Q: The target is a bacterial TNase-like domain-containing protein: MSYKYEYTNCKVKKIVDGDTIDIDIDLGFDCWLHNQRIRLAGIDTPESRTRNIDEKALGLAAKRRLKEVCKGTIKLVSHGRDKYGRILGTIFTPEGTDICFLLIEEGHAVEYHGGTKKIWA

The starting nanobody, numbered sequentially rather than by an antibody scheme, is: QVQLQESGGGLVQAGGSLRLSCAASGSISSFVVVGWYRQAPGKLRELVAAIFRGGDTYYADSVKGRFTISRDNAKNTVYLQMNSLKAEDTAVYYCNARELRSRPLVAYWGQGTQVTVSS

Here is the predicted structure of the unmutated complex.
Amino acid sequence: MSYKYEYTNCKVKKIVDGDTIDIDIDLGFDCWLHNQRIRLAGIDTPESRTRNIDEKALGLAAKRRLKEVCKGTIKLVSHGRDKYGRILGTIFTPEGTDICFLLIEEGHAVEYHGGTKKIWA
Amino acid sequence: QVQLQESGGGLVQAGGSLRLSCAASGSISSFVVVGWYRQAPGKLRELVAAIFRGGDTYYADSVKGRFTISRDNAKNTVYLQMNSLKAEDTAVYYCNARELRSRPLVAYWGQGTQVTVSS
């Protein structure tokens, strides 16, 4: 039997980058994990805090788009932690839209499962 | 190797309009994003507008409501319609595209087209 770690009541605190957010996670029983950093699973977006001005602009566009789609409550499916200790997760709107897939479809993100990072600009 | 060719720049009076074109030597449907950047003398290059594969668009605050980005996949061309032009829009405008089909992603730049807005 495998365990599925889903959290249906998460509050977005900060959009850090187009593929990274900070959230508060409702564990139930009036218990919360606060300010948990989530790396969006399976995607890569341009870096918004780089000195490369061409990549930065695209990164800010991806960040803006993520902010628009991550309003209020989201659902988190946790896949554990990445090699940097962040929670690796897939996030969904309350309506059930896979936000990671949406960013890929819209061209703000590319599929990424580790390995060589994409060069955005 | 994809090449991008800008056209449509020139001298225009303030309040006027220009349409820039960015023609690609290959299919533009393979690009995750095509954008227009501009650089004025002594300033850093800035993203002005972008169109993403899914149809989402981005505009810098300084051009919102005045500039419109669009694409024509049949002609492999992306357009920037620039209305109500101001002196501060004077710059070299560069087309930039990023292609999805290869790893790592490849960025292509055009050579630029000059836009000069006179008062």

A: All structures and binding effects here are computed predictions, not laboratory measurements.

Q: What is the net effect on predicted binding of R98K, in the binder's CDR3?

A: A net gain. The starting design has no reliable pose, whereas the mutant settles with Lys98 against the target's Trp120. Both side chains are positive, so lysine's slimmer shape may be what suits this spot. The mutant becomes the reference, the design to beat.

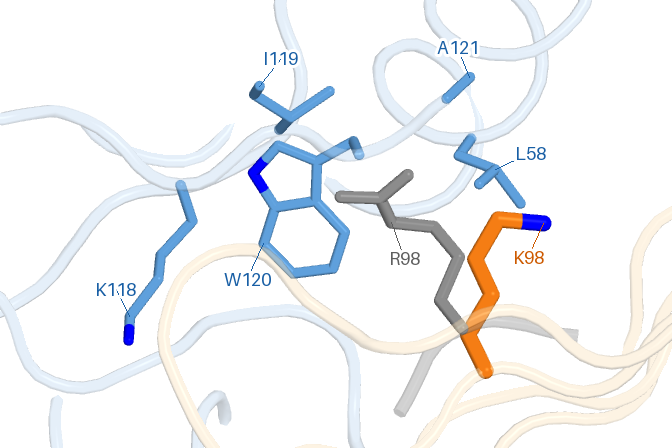
R98K near the target's Leu58 and Trp120, with the old side chain gray, the new one orange and target residues blue. The close-ups each come from a single predicted structure, whose polar contacts are dashed; the discussion ignores those that don't recur across predictions.

Q: Does R53L, in CDR2, hurt binding?

A: Yes, it is predicted to. The binder's Arg53 hydrogen-bonds to the backbone of the target's Ile104 and Glu105, at the end of a helix. Leucine keeps the backbone-to-backbone bond with the target's Glu106, but its side chain cannot donate hydrogen bonds, which probably explains the loss. Arg53 stays.

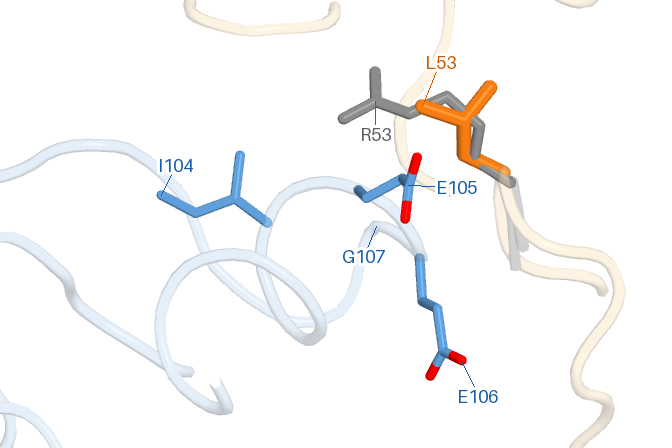
R53L beside the target's Ile104, Glu105 and Glu106.

Q: True or false: D56S in CDR2, together with K98R, weakens predicted binding.

A: True, it becomes weaker. The binder's Asp56 hydrogen-bonds to and rests against the target's His108, though it lies near the like-charged Glu68. The mutant has no dependable pose. It also restores Arg98, present in the unsettled starting design, so serine cannot be singled out. Neither substitution is kept.

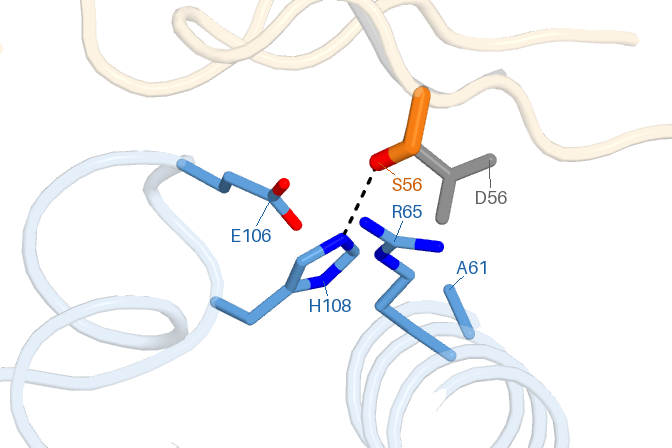
D56S near the target's Arg65 and His108.

Q: With F52N, in CDR2, would the binder hold the target more firmly?

A: No, far less firmly in the prediction. The binder's Phe52 lies against the target's Leu58, Ala61 and His108. With asparagine, no clear pose emerges, suggesting that a small polar side chain cannot replace the ring on this largely nonpolar patch.

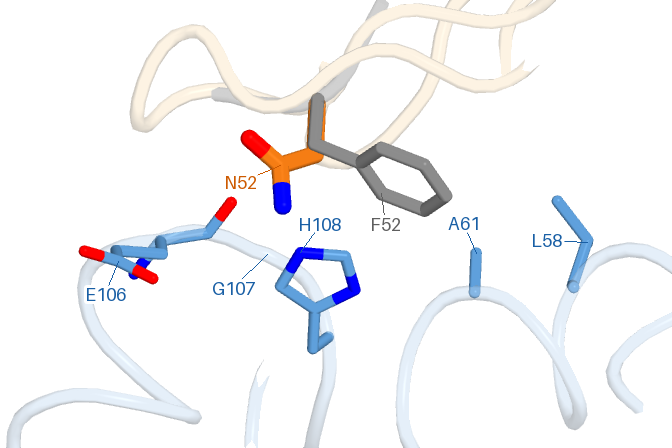
F52N laid onto the reference pose, by the target's Leu58, Ala61 and His108.

Q: Suppose F52N comes with R103I, in CDR3. What happens to binding?

A: Predicted binding drops sharply, again without a reliable pose. The binder's Arg103 touches the target's Lys118, and isoleucine would remove that pairing of positive charges. Any such relief fails to make up for F52N, which is damaging alone, so this says little about R103I itself.

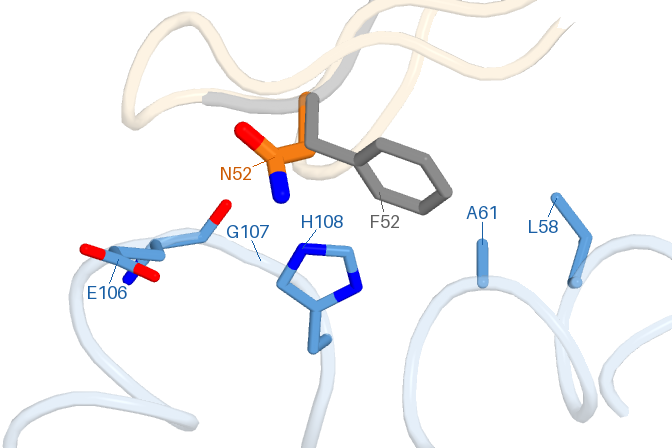
F52N from this double mutant, laid onto the reference pose near the target's Leu58, Ala61 and His108.

Q: What is the net effect of F52S with R53Y?

A: A large predicted loss, with the pose left uncertain. Serine removes the ring that meets the target's Leu58, Ala61 and His108, and tyrosine replaces the arginine that bonds to the backbone of its Ile104 and Glu105. Either could contribute, and the reference stands.

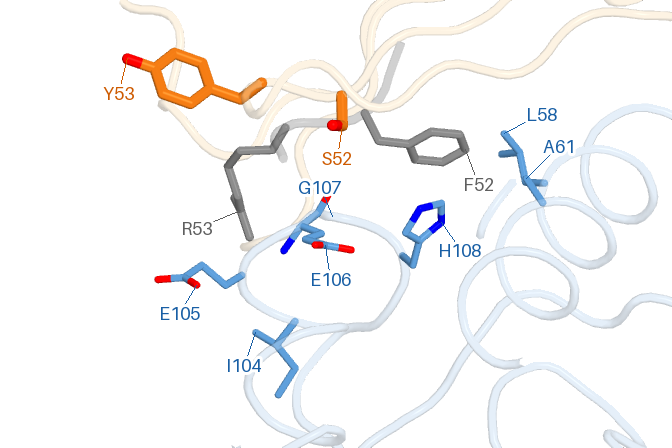
F52S and R53Y laid onto the reference pose, by the target's Leu58, His108, Ile104 and Glu105.

Q: Does L100F, in CDR3, hurt binding?

A: No, it is predicted to help. The binder's Leu100 touches the target's Lys118, whereas Phe100 rests on Val110, a plausible hydrophobic partner for a ring. The binder's Val33 and Leu105 also gain contacts with the target's Leu58 and Ile119, respectively, so the benefit may extend beyond one residue. This mutant, carrying R98K and L100F, is now the reference.

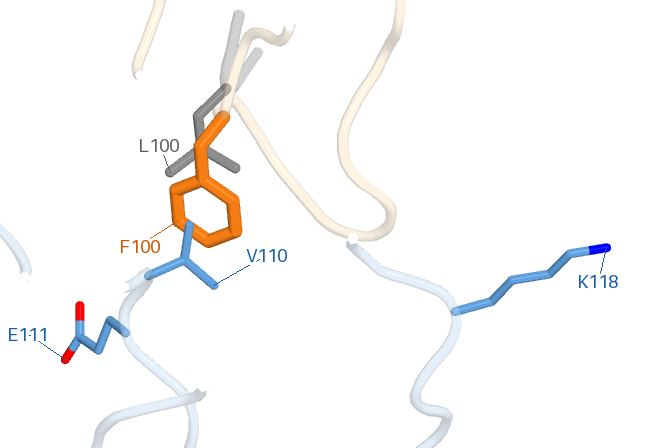
L100F near the target's Val110 and Lys118.

Q: True or false: T57W, in CDR2, makes the nanobody a weaker binder.

A: True, according to the prediction. The binder's Thr57 hydrogen-bonds through its backbone to the target's Arg64, and Trp57 does the same. The large ring gains no contact, but the contacts do not explain the decline. Thr57 remains.

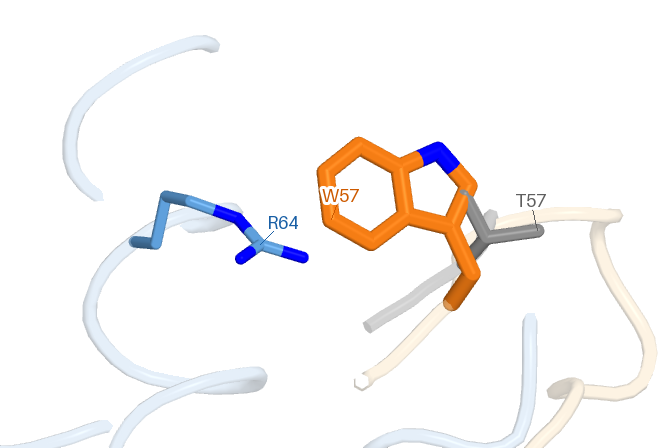
T57W beside the target's Arg64.

Q: Would D56A give a firmer hold?

A: No, the modelled hold is much weaker. In this reference, the binder's Asp56 forms a salt bridge with the target's Arg64, besides bonding to and lying against His108. Alanine only grazes His108. The binder's Thr57 loses its bond to Arg64, and its Val33 and Lys98 leave the target's Leu58. A new backbone bond from the binder's Leu47 to the target's Asp54 does not compensate. The carboxylate appears to secure this whole region.

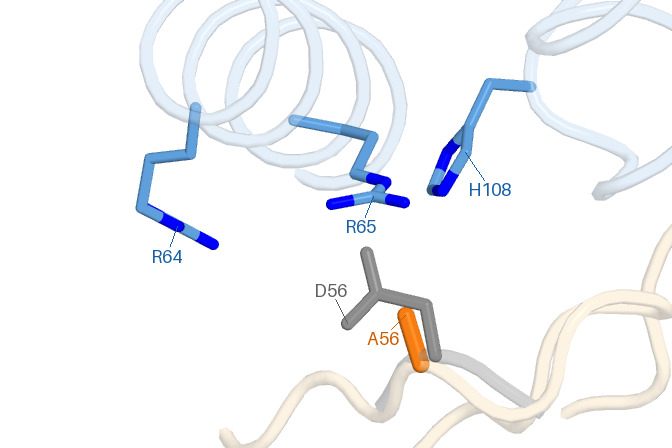
D56A near the target's Arg64 and His108.

Q: If I introduce L105W in CDR3, what happens?

A: Predicted binding falls steeply. The binder's Leu105 sits against the target's Ile119 and Trp120. Tryptophan keeps both and adds Lys118, but the binder's Val33 and Lys98 lose the target's Leu58. The extra bulk may shift the binder, trading contacts elsewhere for a local one. Leu105 stays.

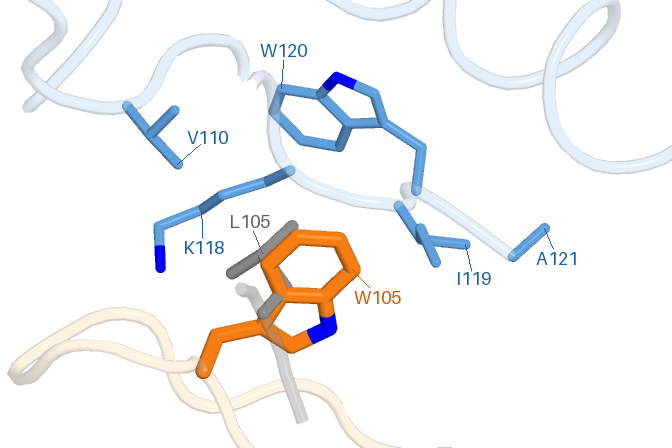
L105W by the target's Lys118, Ile119 and Trp120.

Q: What is the net effect of Y58F, in CDR2?

A: A net loss in computed binding. The binder's Tyr58 touches the target's Ala57 and Ala61, while phenylalanine reaches only Ala57. The binder's Leu47 gains a backbone bond to the target's Asp54, but its Val33 and Leu105 lose the target's Leu58 and Ile119. The hydroxyl may help seat the ring, although no hydrogen bond from it is evident.

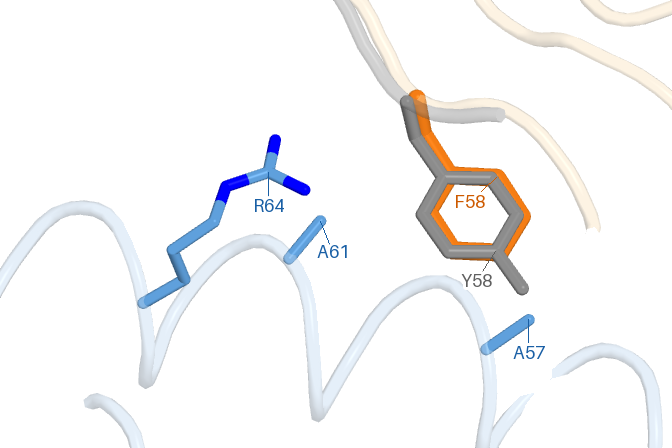
Y58F near the target's Ala57 and Ala61.

Q: Does G54R, in CDR2, hurt binding?

A: Yes, badly, in the prediction. The binder's Gly54 makes a backbone-to-backbone hydrogen bond with the target's Glu106. Arginine might seem suited to the nearby glutamates, yet the mutant has no convincing pose. This close approach may leave no room for a side chain.

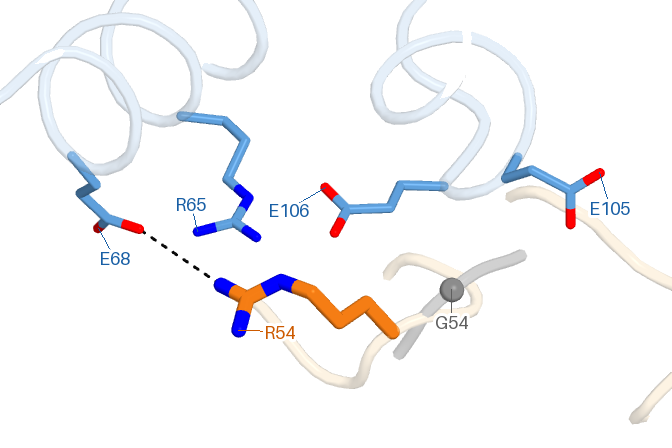
G54R by the target's Glu68, Glu105 and Glu106.

Q: True or false: K98Y with F100L weakens binding.

A: True, predicted binding is far weaker and the pose is unresolved. In the reference, the binder's Lys98 touches the target's Leu58 and its Phe100 touches Val110. Leu100 supported a pose earlier alongside Lys98, so tyrosine is the likelier disruption, perhaps because it is too broad. Both substitutions are dropped.

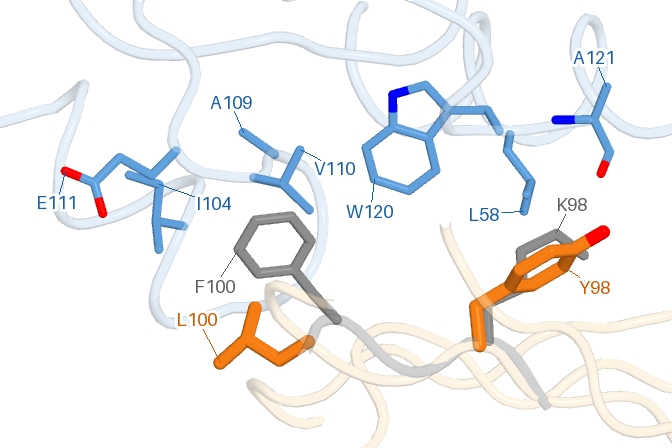
K98Y and F100L laid onto the reference pose, near the target's Leu58, Val110 and Trp120.

Q: Would the binder grip more firmly with F52V?

A: No, it is expected to grip far less firmly, and no trustworthy pose remains. Valine is hydrophobic but probably too short to span the target's Leu58, Ala61 and His108. Taken with asparagine and serine, this suggests that the site needs the size and flat face of Phe52.

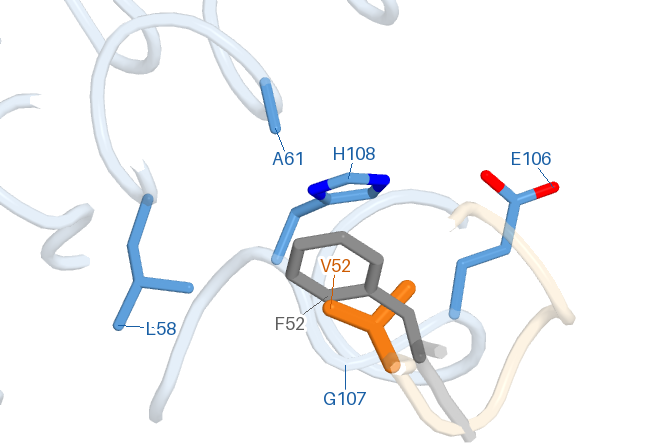
F52V near the target's Leu58, Ala61 and His108.

Q: Say I make P104A, in CDR3. What happens to binding?

A: It decreases in the model. The binder's Pro104 only brushes the target's Lys118, and alanine makes no lasting contact. The neighboring Leu105 loses the target's Ile119, so the effect may come through loop shape, though the contacts leave this open. The reference is unchanged.

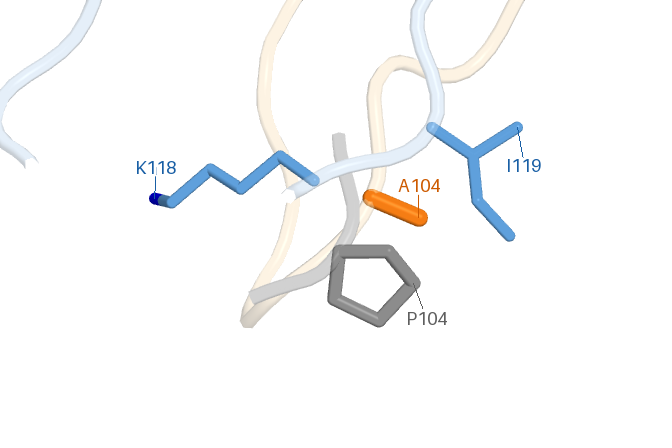
P104A near the target's Lys118 and Ile119.

Q: What is the net effect of G54A?

A: A large loss in predicted binding. As with arginine, the pose becomes uncertain, and with it the backbone bond to the target's Glu106. Since even a methyl group is costly, the binder's loop probably needs glycine's small size or its unusual backbone freedom.

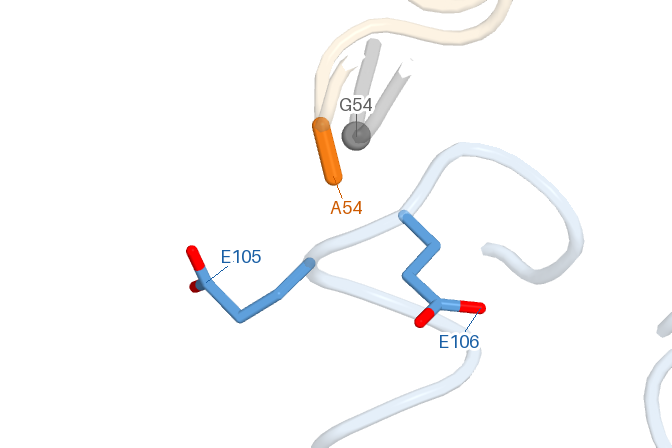
G54A beside the target's Glu105 and Glu106.

Q: Does V32L in CDR1, combined with P104E, hurt binding?

A: No, it helps greatly in the prediction. The binder's Val32 touches the target's Gly107, and the longer leucine also reaches Trp120. Glu104 has no steady target contact, but the adjacent Arg103 gains a backbone hydrogen bond to the target's Lys118. This comes despite the binder's Val33 and Leu105 losing the target's Leu58 and Ile119. Better hydrophobic packing and a reshaped CDR3 are both plausible causes, and neither substitution is tested alone. Both enter the reference.

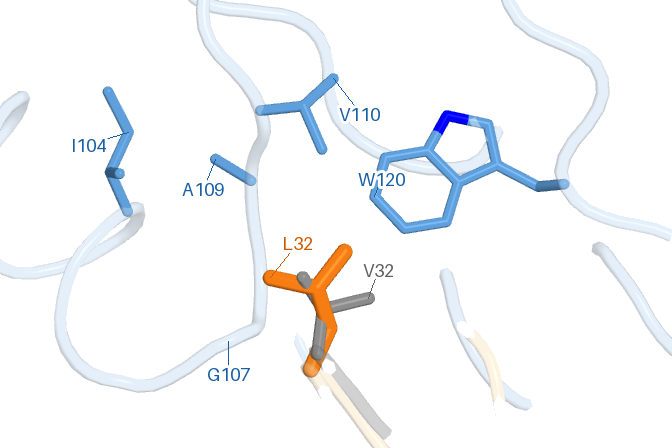
V32L near the target's Gly107 and Trp120.

Q: True or false: L105S makes the nanobody a weaker binder.

A: True, modelled binding weakens. The binder's Leu105 rests on the target's Trp120. Serine gives that up, instead touching Ile119 and hydrogen-bonding to its backbone, while the binder's Leu32 gains the target's Val110. These additions apparently do not repay the lost hydrophobic contact. With tryptophan also unfavorable, a medium nonpolar side chain seems to fit best.

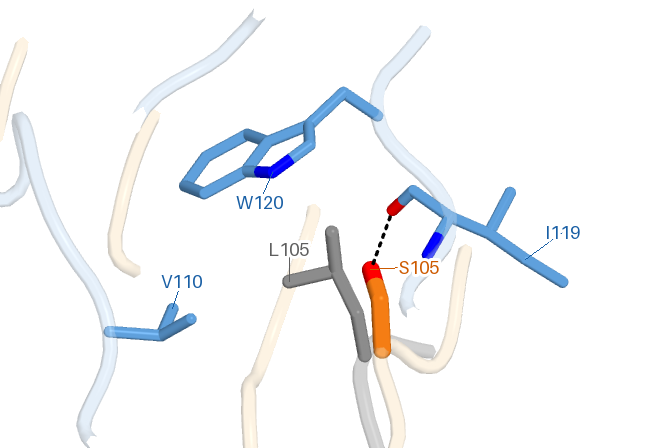
L105S by the target's Ile119 and Trp120.

Q: Which design is best overall?

A: The one carrying V32L, R98K, L100F and P104E. It is predicted to bind far better than the start, with a confidently modelled interface: QVQLQESGGGLVQAGGSLRLSCAASGSISSFLVVGWYRQAPGKLRELVAAIFRGGDTYYADSVKGRFTISRDNAKNTVYLQMNSLKAEDTAVYYCNAKEFRSRELVAYWGQGTQVTVSS

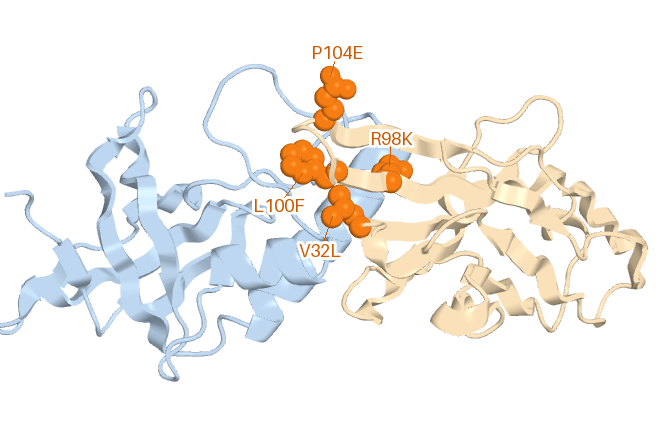
The final complex, with the target pale blue, the binder pale orange and side chains that differ from the start as orange spheres.

Q: What does this target want from a binder?

A: In CDR2, the predictions favor the ring of Phe52 across the target's Leu58, Ala61 and His108, and a hydrogen-bond donor, Arg53, for the backbone of its Ile104 and Glu105. They favor glycine at binder position 54 against the target's Glu106, and an acid, Asp56, for its Arg64 and His108. The binder's Thr57 and Tyr58 are preferred beside the target's Arg64 and Ala57.

In the other loops, they favor the slender Lys98 on the target's Leu58, Phe100 on its Val110 and Lys118, and leucines at binder positions 32 and 105 against its Trp120. Leu32 is supported only in combination with Glu104, a pairing in which the binder's Arg103 backbone bonds to the target's Lys118. The framework also takes part, with Tyr37 touching the target's Asp54, Arg45 forming a salt bridge to it, and Leu47 meeting the target's Leu58, though none of these three is varied.

On the binder, the predictions argue against shrinking Phe52, putting leucine at 53, adding a side chain at 54 or removing the acid at 56. They also disfavor bulky rings at 57, 98 or 105, phenylalanine at 58, alanine at 104 and serine at 105.